# Varying a minibinder against HPr

The starting design is a 67-residue minibinder modelled with its second and third helices against HPr, the phosphocarrier protein of the PTS system from Clostridia.

Target sequence: MISYKYIVSDKQGLHATNAMSLSRAAAEYESRITLTGTKGTADCKNVLALMSLGAGQGESLELTVEGPDESQASGFLKGLMRTIL

Starting binder sequence: SNNAEYAKIFSKFGLSEDMAEIVLLAVKQGSRPDALEVIDAVGRKVKDPKKRAELKALLRKKIDEAQ

Computed backbone of the complex, before any changes:
Amino acid sequence: MISYKYIVSDKQGLHATNAMSLSRAAAEYESRITLTGTKGTADCKNVLALMSLGAGQGESLELTVEGPDESQASGFLKGLMRTIL
Amino acid sequence: SNNAEYAKIFSKFGLSEDMAEIVLLAVKQGSRPDALEVIDAVGRKVKDPKKRAELKALLRKKIDEAQ
Repeated sequence: MISYKYIVSDKQGLHATNAMSLSRAAAEYESRITLTGTKGTADCKNVLALMSLGAGQGESLELTVEGPDESQASGFLKGLMRTIL
Repeated sequence: SNNAEYAKIFSKFGLSEDMAEIVLLAVKQGSRPDALEVIDAVGRKVKDPKKRAELKALLRKKIDEAQ
């Protein structure tokens, strides 16, 4: 299991466009992938769950990755979150 | 569009169209260190070392062109 905390930098926070990109990326991996914010935990492969987090700029999100490809998945998602979130 | 071209190239390396779109986004919008991290992670999905090196070189060239 790998965890990574990221502070949202996007001024619009976690919204439809970046949530869709994040969920599509997460879906490429077999591991269980979740994001945890102030409102709770979302399956990173579910765009509606991600949007329901309502994460705004400055909110700390915790990425948790557990599974057979967790190293590959966490590395990719870490870089992607820094790029689009 | 570049996205269609990248999807065709990525399929030759066994990568999905969704992955190609995401990687292109990271190359276009990301800082150099973040884009390189994404490229390294994408390379790990390509088992053939020659194809892996070819893909990473192509994507690094795209990062350099975007700078």

Binder residues M19, I22, V23, V38, A41 and V42 gather around the target's F76. Around this nonpolar core, binder E21 forms a salt bridge with target R24, while binder D34 and E37 pair with target R82.

All structures and binding outcomes here are predictions, with no measurements behind them. Each round mutates the parent sequence, meaning the best binder so far, and only a variant that outranks it is carried forward.

## Round 1

Is E37R predicted to leave binding intact?

No, it impairs modelled binding. Binder E37 rests against target K78 and forms a salt bridge with target R82, whereas the variant cannot be placed reliably. Arginine probably turns attraction to this positive patch into repulsion.

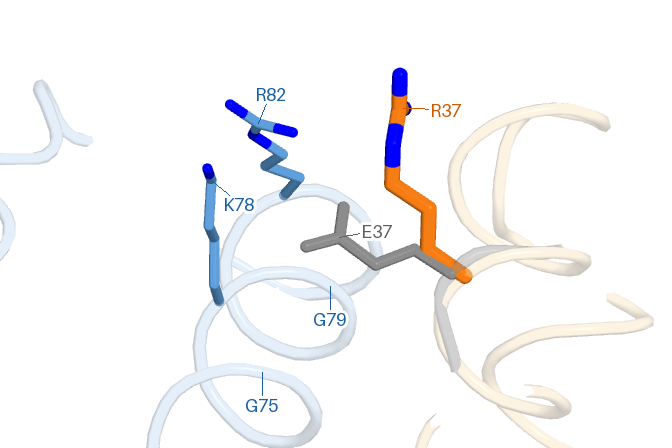
E37R is overlaid on the parent's pose near target K78 and R82, with the old side chain gray, the new one orange and target residues blue. Only one of the repeated predictions is pictured each time, with dashes for its possible hydrogen bonds; some don't hold up in repeat predictions, and the text doesn't count them.

## Round 2

Is predicted binding stronger or weaker with D18T+G30S?

Weaker. Binder D18 lies near the like-charged target E28, and binder G30, in a loop, grazes target T83. The variant's placement is uncertain. Serine could restrict a loop shape that glycine allows, but this round alone cannot separate the mutations.

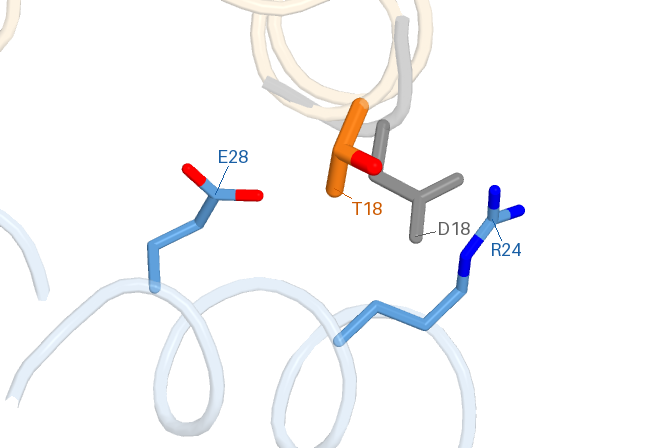
D18T is shown beside target R24 and E28.

## Round 3

How should I22H rank against the parent sequence in predicted binding?

Far below it. I22, on binder helix 2, nestles among target R24, A25, F76 and L80, and no dependable complex emerges with histidine. A flat, polar ring probably fits this largely greasy site poorly.

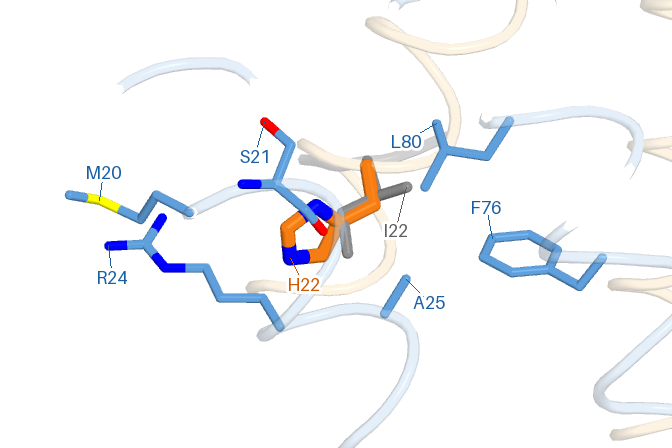
I22H is overlaid on the parent's pose among target R24, A25, F76 and L80.

## Round 4

Does A41S+K45I preserve modelled binding?

No, the prediction worsens. Binder A41 touches target F76, while binder K45 hydrogen-bonds to the backbone of target E28 and leans on target Y29. The new contacts are uncertain. Serine adds polarity beside an aromatic ring and isoleucine cannot make lysine's hydrogen bond, so either could contribute.

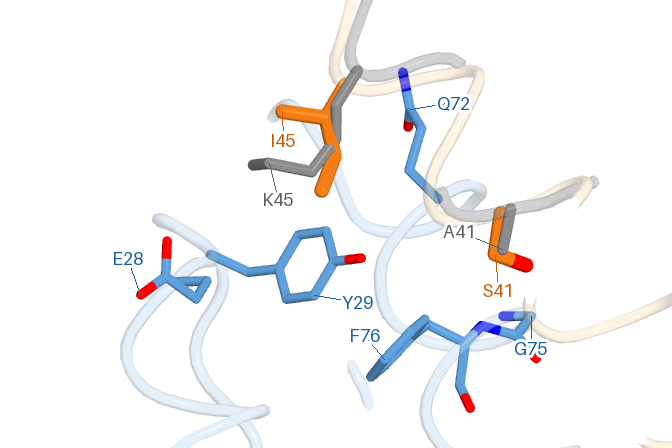
A41S+K45I is shown with target E28, Y29 and F76.

## Round 5

Which word fits the expected binding of K45E, stronger or weaker?

Weaker, by a wide margin. Lysine donates a hydrogen bond to the backbone of target E28, and the variant finds no convincing position. Glutamate cannot donate that bond and is probably repelled by the same target residue's acidic side chain.

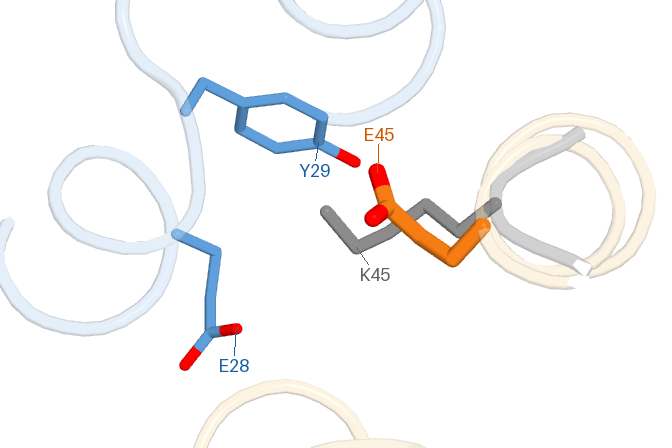
K45E is overlaid on the parent's pose beside target E28 and Y29.

## Round 6

Where does the computed binding of E37H+A41F rank?

Below the parent sequence. Binder E37 pairs with target R82 and binder A41 sits against target F76, but the variant's arrangement is unresolved. Mostly neutral histidine may forfeit the salt bridge, phenylalanine may crowd the interface, or both.

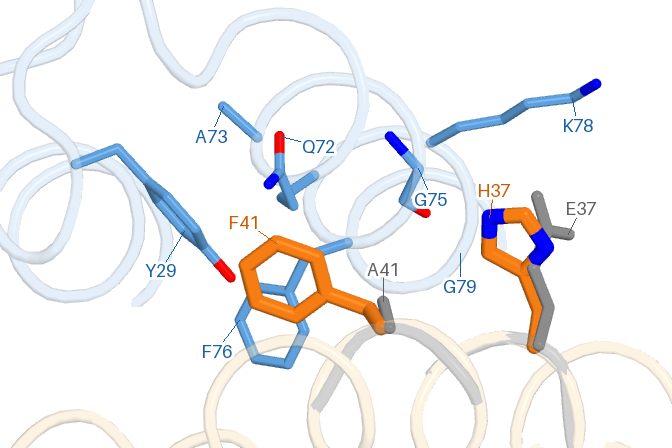
E37H+A41F is overlaid on the parent's pose near target G75, F76 and K78.

## Round 7

Is binding expected to withstand D34N+V42Y?

No, predicted binding suffers badly. Binder D34 forms a salt bridge with target R82, and binder V42 meets target F76. With no trustworthy model of the new complex, asparagine's lack of charge and tyrosine's bulk both remain plausible causes.

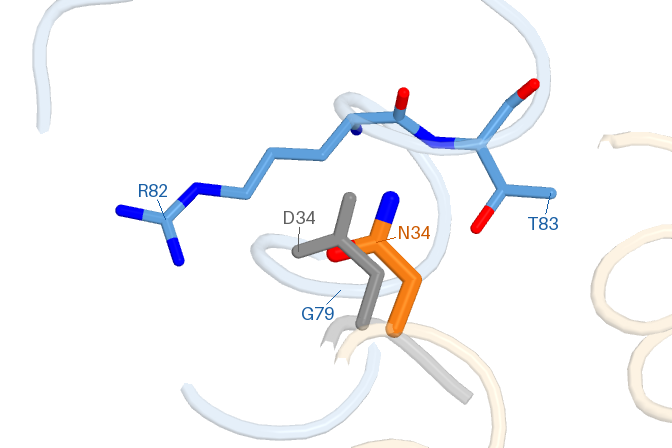
D34N is overlaid on the parent's pose near target G79, R82 and T83.

## Round 8

Does L25K+Q29S make modelled binding stronger or weaker?

Much weaker. On binder helix 2, L25 covers target I84, while Q29 only brushes target T83 and I84. The variant has no clear placement. Putting a charge against a nonpolar residue looks costly, though serine's share is unknown.

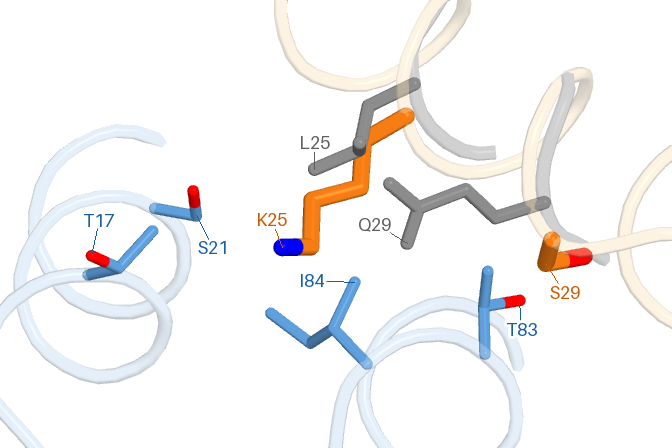
L25K+Q29S is overlaid on the parent's pose near target T83 and I84.

## Round 9

How does A41E rank against the parent sequence in expected binding?

Below it. The alanine methyl group on binder helix 3 lies against target F76, and glutamate's contacts cannot be assigned reliably. A longer, charged side chain probably lacks both room and access to water there.

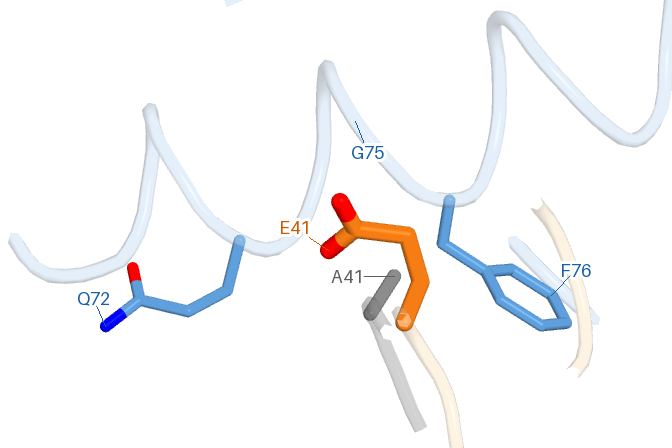
A41E is shown with target Q72, G75 and F76.

## Round 10

Does V23L leave computed binding intact?

No, the prediction drops sharply. Binder V23 contacts target F76, and the leucine variant does not settle into a credible complex. Both side chains are nonpolar, so size or branching is the likely problem.

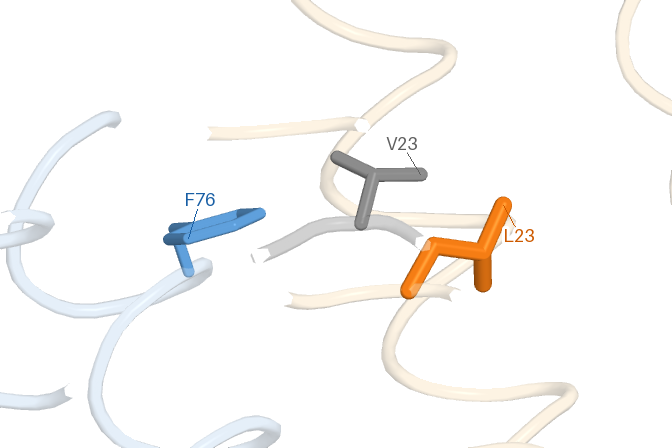
V23L is shown next to target F76.

## Round 11

Is D18E+D34E predicted to be a stronger or weaker binder?

Far weaker. Binder D18 neighbours target E28 and binder D34 pairs with target R82, while the variant's contacts are uncertain. Both mutations keep the charge and lengthen the side chain, which might worsen the repulsion or misalign the salt bridge.

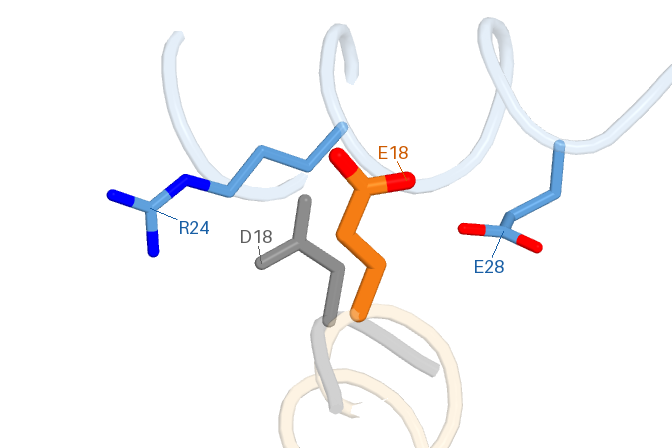
D18E is overlaid on the parent's pose beside target R24 and E28.

## Round 12

Where should D18T alone rank in predicted binding?

Above the parent sequence, which it replaces. Aspartate holds a negative charge near target E28, whereas neutral threonine settles against target R24 and E28. Binder A41 also gains contact with target G75. Relief of repulsion is the likely benefit, and the result suggests that G30S, alone or in combination, causes the loss in round 2.

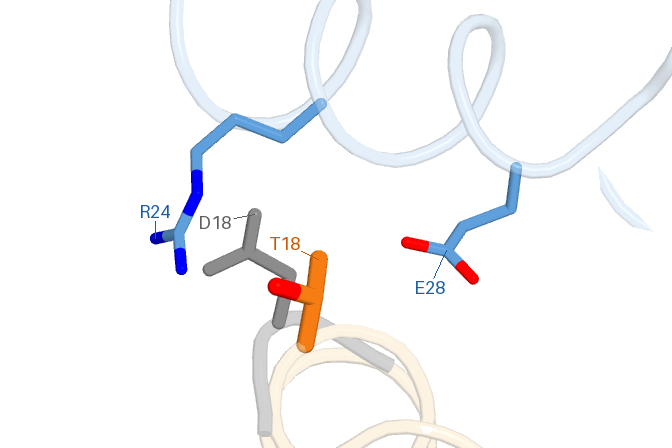
D18T is shown with target R24 and E28.

## Round 13

Does modelled binding hold up under I22D?

No, it is predicted to be severely impaired. Isoleucine fills the space by target A25, F76 and L80, and the variant cannot be positioned with confidence. As with histidine, a polar group probably cannot replace that hydrophobic packing, and burying a charge would add to the cost.

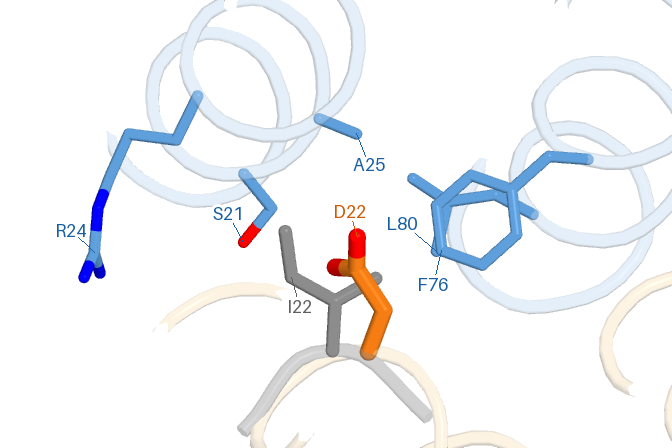
I22D is overlaid on the parent's pose among target R24, A25, F76 and L80.

## Round 14

Is expected binding stronger or weaker with A26V?

Stronger. Alanine on binder helix 2 scarcely reaches target T83, while valine makes contact with target L80. Its extra methyl groups probably fill spare room and extend the nonpolar core. The parent sequence now carries D18T+A26V.

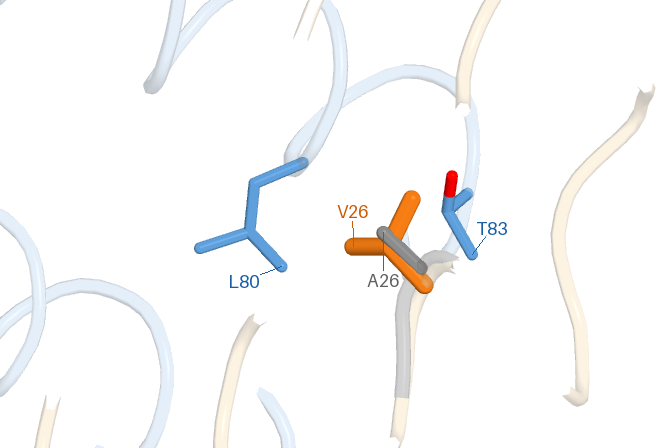
A26V is shown beside target L80 and T83.

## Round 15

How should V42A+R44A rank against the parent sequence in modelled binding?

Above it. Binder V42 presses against target F76, whereas A42 only skims target Y29 and F76. Binder R44 hydrogen-bonds to target S71 and touches target Q72, and A44 keeps just the latter contact. These reduced contacts do not explain the gain. Smaller side chains may let helix 3 seat more comfortably, but neither mutation can be credited alone. Both join the parent sequence.

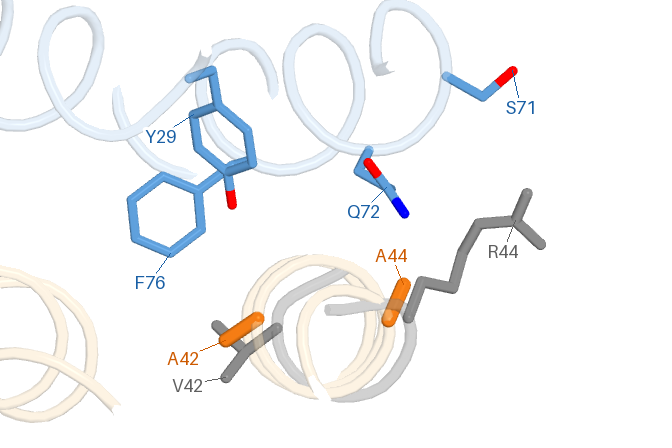
V42A+R44A is shown with target Y29, S71, Q72 and F76.

## Round 16

Is V38L expected to leave binding intact?

No, it greatly weakens predicted binding. Leucine touches target F76 and G79 just as valine does, but binder E37 loses contact with target G75, and binder A41 with target Q72. The longer side chain may wedge helix 3 away from the target.

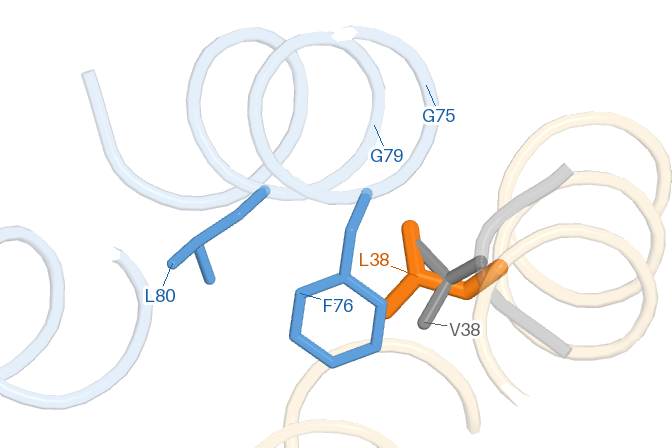
V38L is shown against target G75, F76 and G79.

## Round 17

Which word describes computed binding with A41V, stronger or weaker?

Weaker. Valine retains alanine's contacts with target Q72, G75 and F76. However, binder E37 loses both its contact with target G75 and its salt bridge to target R82, and binder A44 parts from target Q72. Extra bulk here seems to displace the neighbouring residues.

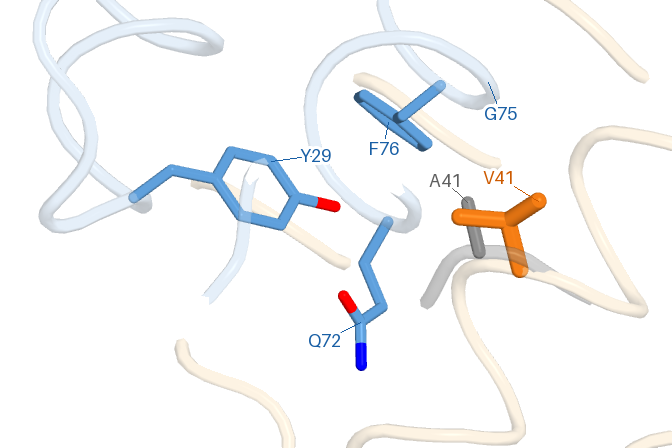
A41V is shown among target Q72, G75 and F76.

## Round 18

Where does V26E+V38R stand in predicted binding?

Far below the parent sequence. Binder V26 meets target L80, and binder V38 lies over target F76 and G79. The variant yields no reliable complex. Each mutation brings a larger, charged group into a nonpolar contact, so either could be responsible.

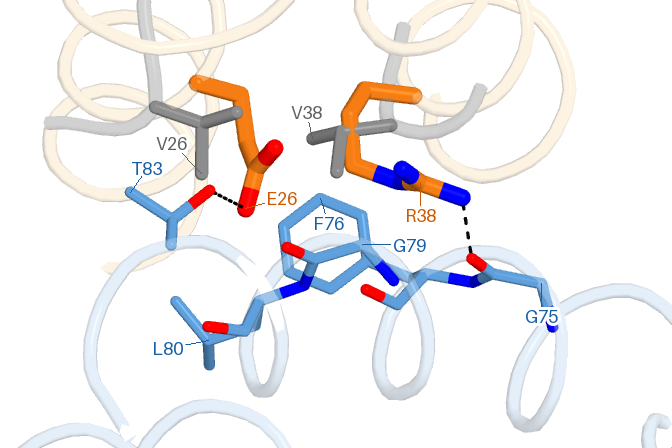
V26E+V38R is shown with target F76, G79 and L80.

## Round 19

Does K45E leave the current parent sequence's predicted binding intact?

No, the computed loss is again large. This time the variant can be placed: glutamate still rests on target Y29, but the hydrogen bond to the backbone of target E28 disappears, and binder A44 loses contact with target Q72. Lysine's positive, hydrogen-bonding tip therefore appears to matter beyond its packing.

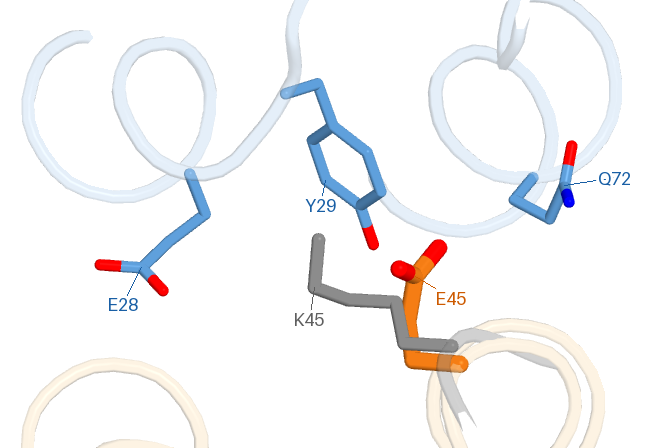
K45E is shown near target E28, Y29 and Q72.

## What this target wants from a binder

The best design carries D18T+A26V+V42A+R44A. It ranks far above the start in predicted binding, and its interface is modelled with confidence.

Final binder sequence: SNNAEYAKIFSKFGLSETMAEIVLLVVKQGSRPDALEVIDAAGAKVKDPKKRAELKALLRKKIDEAQ

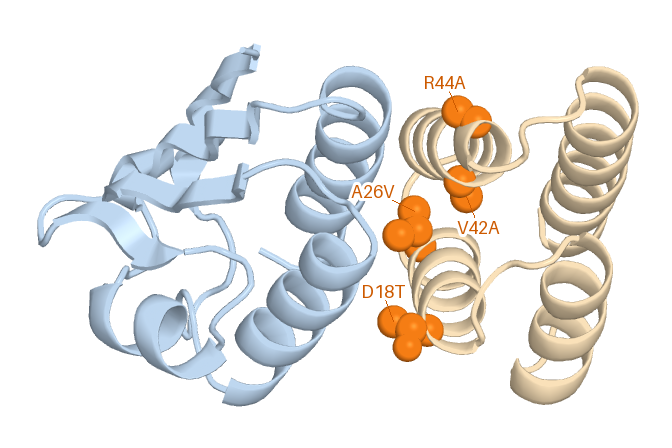
The final complex shows the target in pale blue and the binder in pale orange, with side chains that differ from the start as orange spheres.

The predictions favor a closely fitted nonpolar surface over target F76, L80 and I84, supplied by binder M19, I22, V23, L25, V26, V38 and A41. Size matters: valine is preferred to alanine at binder position 26 and to leucine at 23 and 38, while position 41 does best as alanine. Alanines at 42 and 44 are favored as a pair.

Around that core, the predictions favor neutral threonine at binder position 18 beside target E28, lysine at 45 to reach that target residue's backbone, and glutamate at 37 facing target R82. The best design also keeps the salt bridges from binder D34 to target R82 and from binder E21 to target R24, though neither is tested alone.

The modelled results argue against polar or charged groups in the core, extra bulk around target F76, and charges that match those of nearby target residues.